# Side-chain replacements in a minibinder against a HEAT repeat protein

The binder covers a largely helical, strongly basic surface of a HEAT repeat domain-containing protein from Paenibacillaceae. Lysines and arginines dominate this surface, offering charged tips for salt bridges and long aliphatic stems for packing. Among them lie several hydrophobic side chains and a short stretch rich in serine and threonine.

Target sequence: MKTKPNQIKADPAEPEAVDPVVELKRAASRTSDWRARQQAASELAALKAPQSAAILRRLLADDPVHPVREAAYRGLVSLGEPAQAPVRKGSVPVKGLDKIVVRVRKSLADGHSFADFKEKLKKMRLDVYDVLEGDKGAEFDGWLEEQWKASFERK

The starting design is a minibinder of 86 residues that meets this surface mainly through its first and third helices and a loop.

Starting sequence: GIEGLSEDEKEDLAFDILHNYGEEKGENFDAEEFLNALKEAGFTFDDLSEDLISALMGYFQNYSPEVKEVYYDPELFEEYLERFLQ

The two are predicted to dock like this:
Amino acid sequence: MKTKPNQIKADPAEPEAVDPVVELKRAASRTSDWRARQQAASELAALKAPQSAAILRRLLADDPVHPVREAAYRGLVSLGEPAQAPVRKGSVPVKGLDKIVVRVRKSLADGHSFADFKEKLKKMRLDVYDVLEGDKGAEFDGWLEEQWKASFERK
Amino acid sequence: GIEGLSEDEKEDLAFDILHNYGEEKGENFDAEEFLNALKEAGFTFDDLSEDLISALMGYFQNYSPEVKEVYYDPELFEEYLERFLQ
């Protein structure tokens, strides 16, 4: 009996032989998507892979976004690993932000709006935009506008 | 050439090239096409600031059509850039 070579599969369901830990490690390393890093921390903890604790420790120690550090901490606790709860920092988690803001502002025409500046920062420095959004949360727009206005006092 | 530019001027030019390329390509962004544009402008790896390298890593993670593991490891990413721009 001949196999029907043109049978249609509903979607191309190519088996992807990707280890779930590899995908989660990559997601935890995205520099421009704090929500993906936060979710990856939670999923690594649930997966309980041999690599989970090490990835979570790196996020807890090094991630600039407090919600991501908090997810990493909770993940380590759920794995029974020693961890210290992260402390919310009062400082801006981006080195050289003043210079970055000035560079973005100068790339725009005179008389541009804050909306123009915010969009240009996102396009030009998605990594910085993401970290600041994650760190400031609901206060991000108001805080960013203050940085933009202050940049006009610099030469 | 860029040989007459200060470090800040080189950085500004590189970000201008990146931004203009990203605006033109959107979802069709090609990381190696962009790196070739830097190379043709005269950039070597030593001309890249740490800040620019960080920005490139994030950009390539989000806009390169091919997922490469080197984009997710800072040490490997620097080696990748150095090899490409040499």

All structures here are computed, and the effect of each replacement is inferred from the modelled interface rather than measured. Each round alters the best design so far, called the parent sequence, and is judged against it.

## Phenylalanine 15 to tyrosine and glutamate 69 to arginine

What these replacements do to predicted binding is weaken it greatly. In the parent sequence, Phe15 of the first helix rests against target Arg103 and Arg125, while loop residue Glu69 grazes target Val22 and Arg26. The variant cannot be placed reliably, so its contacts offer no explanation.

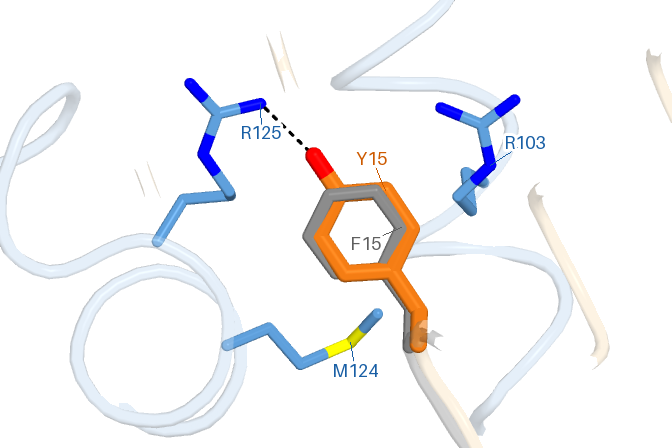
Phenylalanine 15 to tyrosine, with the old side chain in gray, the new one in orange, and target Arg103, Met124 and Arg125 in blue. Throughout, dashed lines are the polar contacts of just the one model drawn; the discussion ignores those that don't recur across predictions.

## Phenylalanine 15 to aspartate and aspartate 51 to tryptophan

This pair lowers the expected affinity for the target. Binder Asp15 trades the ring's packing for a salt bridge to target Arg125, while Trp51, in the third helix, gives up a bridge to that same arginine and makes only glancing contact. The binder shifts, and its Asp8 loses target Lys99. The new bridge apparently cannot repay these losses.

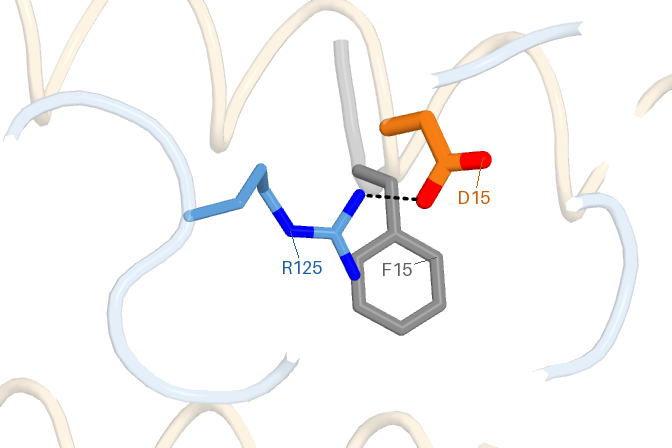
Phenylalanine 15 to aspartate beside target Arg125, with the old binder laid onto the new pose.

## Glutamate 11 to arginine and histidine 19 to leucine

With these first-helix replacements, the design is predicted to underperform the parent sequence. Binder His19 lies against target Lys120 and Lys123, whereas Leu19 meets Arg103, Met124 and Arg125 in a shifted pose. Binder Arg11 finds no steady partner, and the salt bridges from binder positions 8, 11, 12 and 51 disappear despite new hydrogen bonds elsewhere. Charge reversal beside target Lys99 is a plausible cause, though it is not isolated.

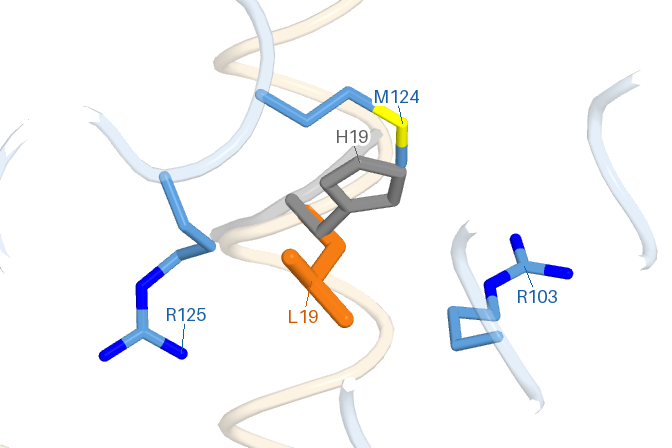
Histidine 19 to leucine near target Arg103, Met124 and Arg125, with the old binder laid onto the new pose.

## Glycine 58 to tyrosine

The likely effect of this replacement is that modelled binding gets weaker. Binder Gly58, in the third helix, only brushes target Thr31 and Ser32; the tyrosine reaches Ser32, Leu126 and Asp127. The pose moves, and binder Glu50 gains a salt bridge to target Lys95. These added contacts do not explain the decline.

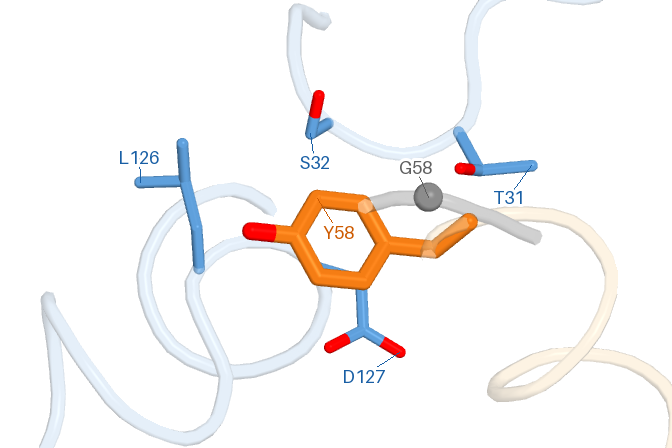
Glycine 58 to tyrosine among target Thr31, Ser32, Leu126 and Asp127.

## Aspartate 8 to glutamate and tyrosine 72 to tryptophan

Under these replacements, computed affinity moves sharply downward. In the parent sequence, Asp8 pairs with target Lys99, and loop residue Tyr72 leans on target Arg26 and Ser29. Both changes keep the side chain's general character while enlarging it, yet no dependable pose emerges. Size may matter at either site.

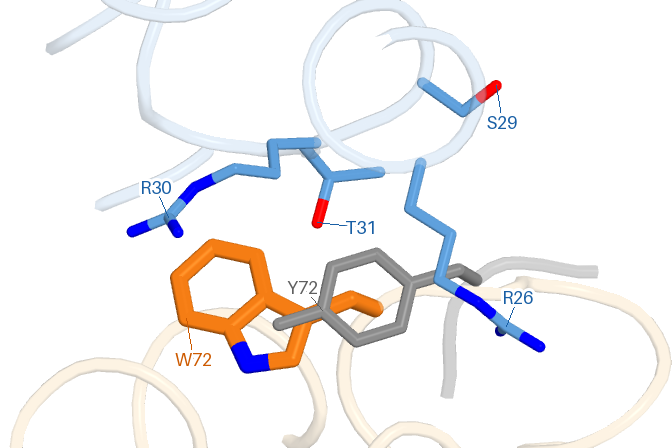
Tyrosine 72 to tryptophan beside target Arg26, Ser29, Arg30 and Thr31.

## Alanine 55 to arginine and glycine 58 to glutamine

This pair is predicted to weaken binding greatly. Both binder positions are small in the parent sequence, with Ala55 tucked against target Arg125 and Gly58 near target Thr31 and Ser32. The variant's placement is uncertain. Crowding and repulsion beside Arg125 are reasonable suspects, but the glutamine may also contribute.

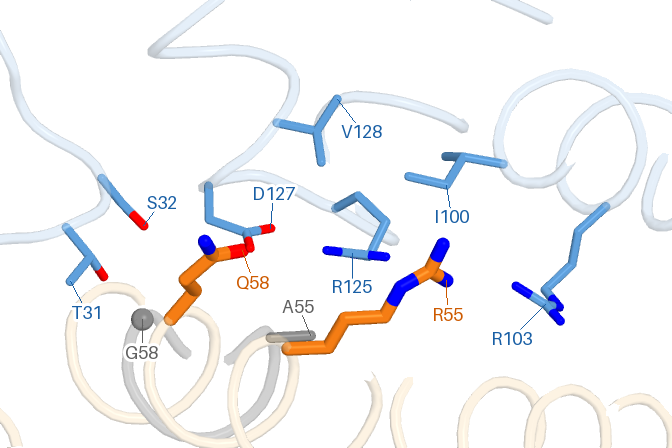
Alanine 55 to arginine and glycine 58 to glutamine, laid onto the earlier design's pose near target Thr31, Ser32, Arg125 and Asp127.

## Asparagine 62 to glutamine and tyrosine 72 to isoleucine

These replacements reduce the modelled affinity for the target. Binder Asn62 hydrogen-bonds to target Arg30 and Ser32 and lies against Leu126, but the longer glutamine scarcely engages them. Binder Ile72 keeps target Ser29 and loses Arg26, while binder Gln61 loses its bond to the Ser29 backbone. The whole patch appears to loosen.

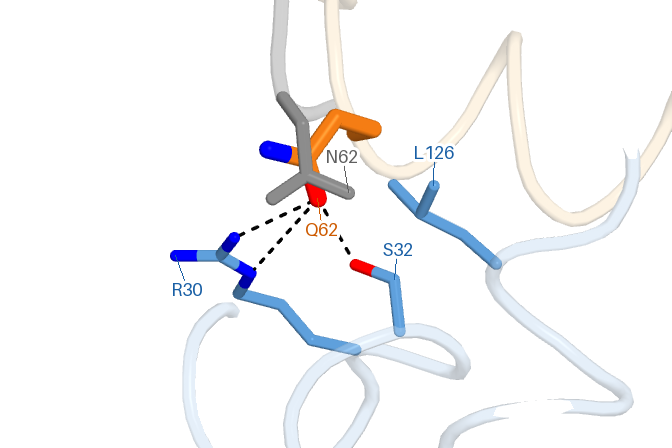
Asparagine 62 to glutamine beside target Arg30, Ser32 and Leu126.

## Tyrosine 59 to glutamine and glutamate 69 to glycine

Set against the parent sequence, this variant is expected to bind less well. Binder position 59 skims target Lys123 both before and after, and position 69 loses only a faint contact with target Val22 while staying near Arg26. Such small differences leave the result unexplained.

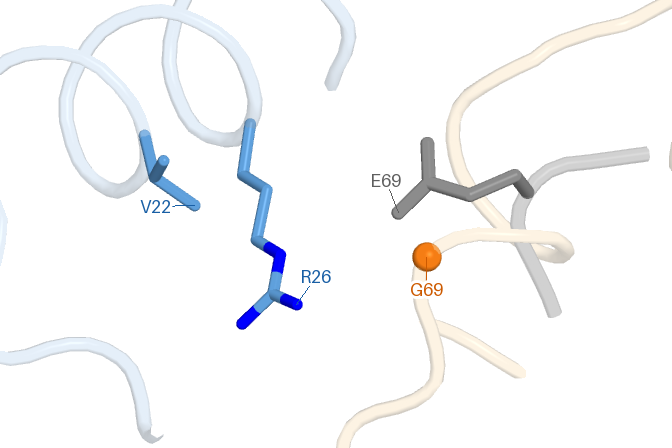
Glutamate 69 to glycine near target Val22 and Arg26.

## Glutamate 75 to aspartate

The predicted effect of this replacement is that binding stays about the same. Position 75, in the binder's fourth helix, has no steady target contact with either side chain, and its charge is preserved. The replacement is not carried forward.

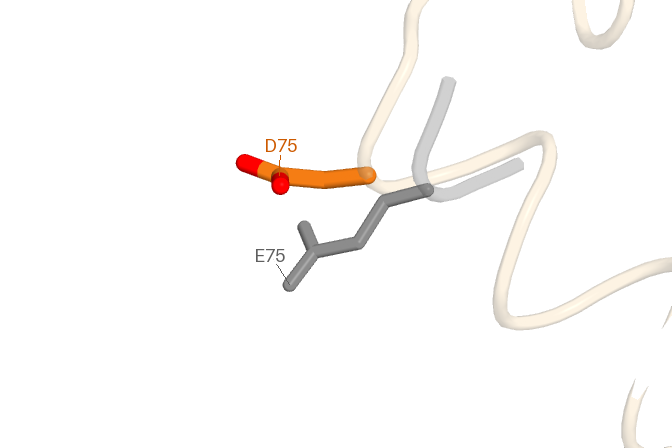
Glutamate 75 to aspartate, with no target residue close enough to be drawn.

## Glutamine 61 to phenylalanine

Under this replacement, expected affinity falls steeply. Binder Gln61, in the third helix, hydrogen-bonds to the backbone of target Ser29 and Thr31. A phenyl ring cannot make those bonds, which may be why the variant has no convincing pose.

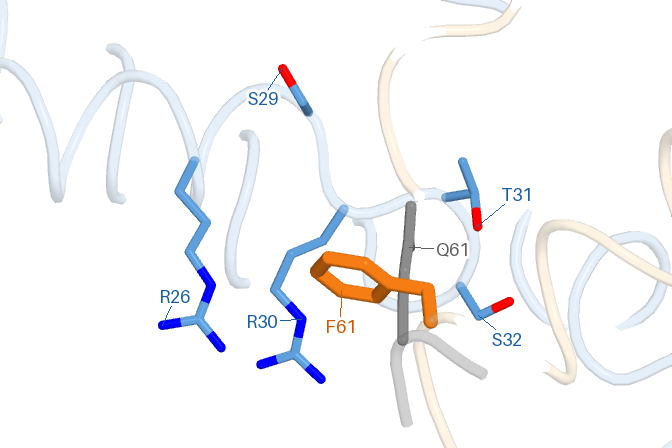
Glutamine 61 to phenylalanine near target Arg26 and Ser29 through Ser32.

## Glutamine 61 to serine

What serine does to computed binding is likewise weaken it greatly, again leaving the pose unresolved. Serine can form hydrogen bonds but is probably too short to reach the backbone of target Ser29 and Thr31. Polarity alone seems insufficient.

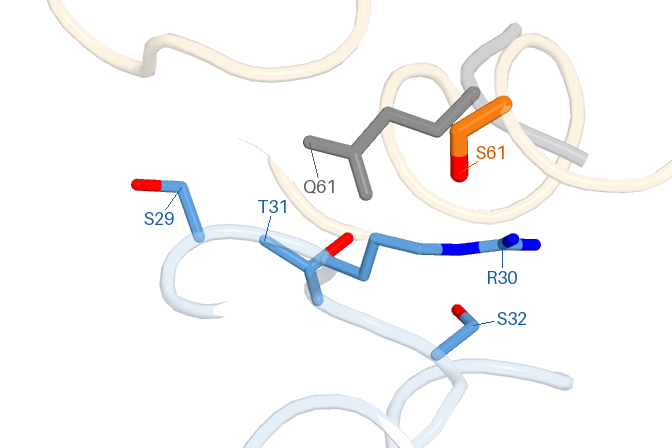
Glutamine 61 to serine near target Ser29, Arg30, Thr31 and Ser32.

## Tyrosine 59 to glutamine and glutamine 61 to glutamate

Together, these replacements lower predicted affinity. Binder Glu61 bonds to the backbone of target Thr31 and Ser32 instead of Ser29 and Thr31, and binder Gln59 gains a bond to the backbone of target Lys123. The pose shifts, and binder Asp51 loses its bridge to target Arg125. Glutamate keeps glutamine's reach but lacks its hydrogen-bond donor, which may prompt the rearrangement, although the two effects cannot be separated.

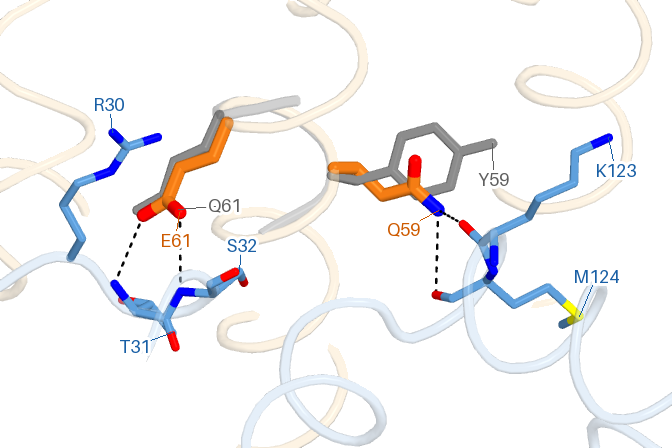
Glutamine 61 to glutamate and tyrosine 59 to glutamine near target Thr31, Ser32 and Lys123, with the old binder laid onto the new pose.

## Asparagine 62 to arginine

This variant falls short of the parent sequence in modelled binding. Binder Arg62 still lies against target Leu126 but loses the asparagine's hydrogen bonds to Arg30 and Ser32. Binder Tyr59 gains a bond to the backbone of target Lys123, while binder Asp51 loses its salt bridge. As with glutamine, a longer side chain seems poorly matched to this site.

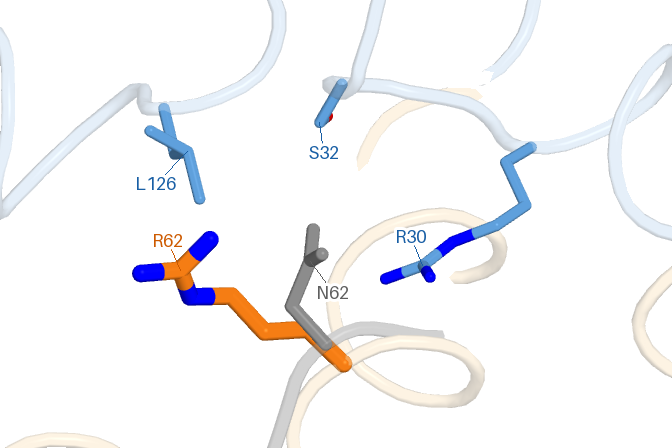
Asparagine 62 to arginine beside target Arg30, Ser32 and Leu126.

## Glycine 22 to lysine

The expected effect of this replacement is that binding gets much stronger, and the variant becomes the parent sequence. Neither residue holds a steady target contact from this position in the binder's first helix, but binder Tyr59 gains hydrogen bonds to the backbone of target Lys123 and Met124. The benefit therefore looks indirect. Lysine favors helices more than glycine does and may steady this segment.

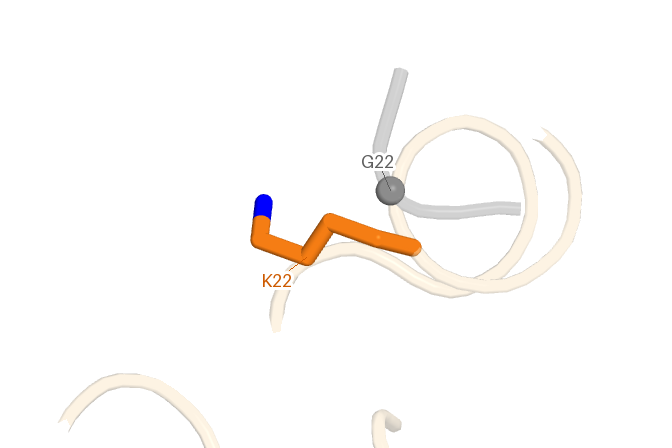
Glycine 22 to lysine, with no target residue close enough to be drawn.

## Histidine 19 to phenylalanine and glycine 58 to tyrosine

Under these replacements, predicted affinity moves sharply upward, and both join Lys22 in the parent sequence. Binder His19 enters this round touching target Lys120 and Met124; Phe19 spreads across Arg103, Val104, Ser107 and Met124, whose nonpolar portions suit an aromatic ring. Binder Tyr58 again settles against target Ser32, Leu126 and Asp127.

Nearby, binder Lys22 now meets target Met124, and binder Glu23 forms salt bridges to target Lys120 and Lys123. Some contacts lapse, including the bond from binder Asn62 to target Arg30. Since Tyr58 alone is unfavorable in the starting design, it may depend on the other replacements or simply be tolerated here.

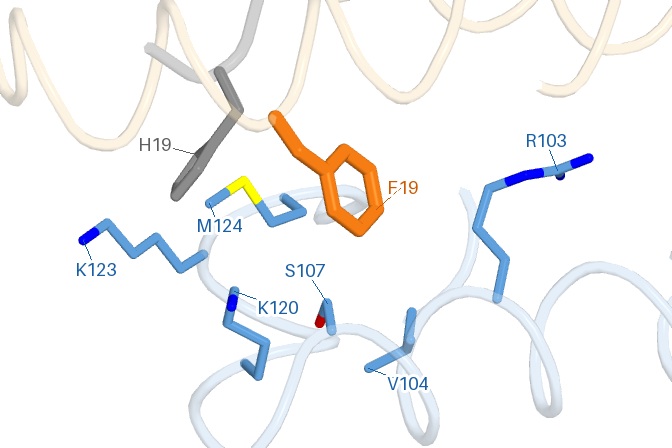
Histidine 19 to phenylalanine among target Arg103, Val104, Ser107, Lys120, Lys123 and Met124.

## Phenylalanine 19 to valine

What this replacement does to modelled binding is weaken it greatly, so Phe19 stays. Of the ring's target partners, valine retains only Met124. Binder Asn62 regains target Arg30, but binder Glu11, Lys22 and Glu23 lose target Lys99, Met124 and Lys123, respectively. Hydrophobicity alone appears inadequate without the ring's reach.

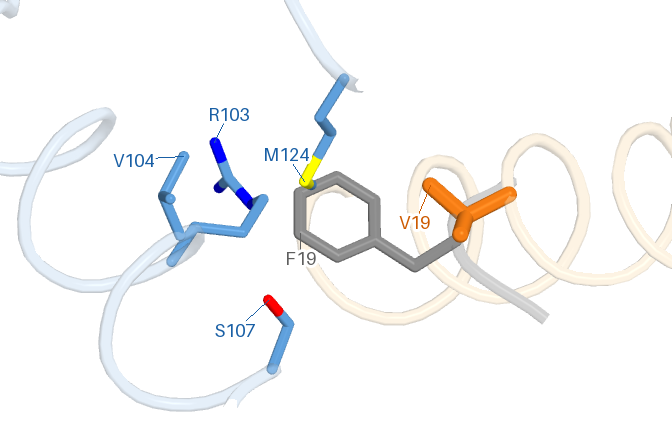
Phenylalanine 19 to valine beside target Arg103, Val104, Ser107 and Met124.

## The resulting design and what the target favors

The best design overall carries glycine 22 to lysine, histidine 19 to phenylalanine and glycine 58 to tyrosine. It is predicted to bind far better than the starting design, and its interface is modelled with confidence.

Final sequence: GIEGLSEDEKEDLAFDILFNYKEEKGENFDAEEFLNALKEAGFTFDDLSEDLISALMYYFQNYSPEVKEVYYDPELFEEYLERFLQ

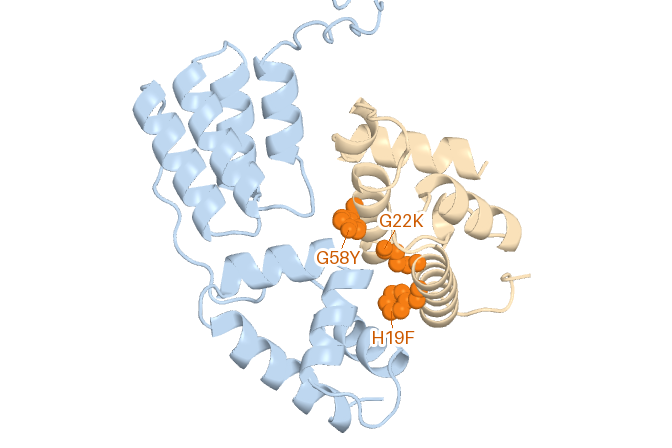
The whole final complex, with the target in pale blue, the binder in pale orange and the side chains that differ from the start as orange spheres.

The predictions favor a binder that surrounds aromatic packing with acidic side chains. Binder Phe15 lies against target Arg103 and Arg125, and binder Phe19 covers the patch around target Val104 and Met124. Around them, binder Asp8, Glu11 and Asp12 meet target Lys99 and Arg103, binder Glu23 meets target Lys120 and Lys123, and binder Glu50 and Asp51 meet target Lys95 and Arg125. Lysine is favored over glycine at binder position 22, possibly for structural reasons.

In the binder's third helix, the clearest preference is glutamine at position 61, with the length and amide group to bond to the backbone of target Ser29 and Thr31. The best design also has a small Ala55 and tyrosines at 58, 59 and 72, although no round isolates a benefit from any of them.

The predictions disfavor shrinking binder Phe19 to valine, replacing Gln61 and, at least in the starting design, lengthening Asn62. Paired replacements also caution against positive charge at binder positions 11 and 55, which face basic target residues. Added contacts do not by themselves ensure stronger predicted binding, so each replacement is best judged in the sequence that will carry it.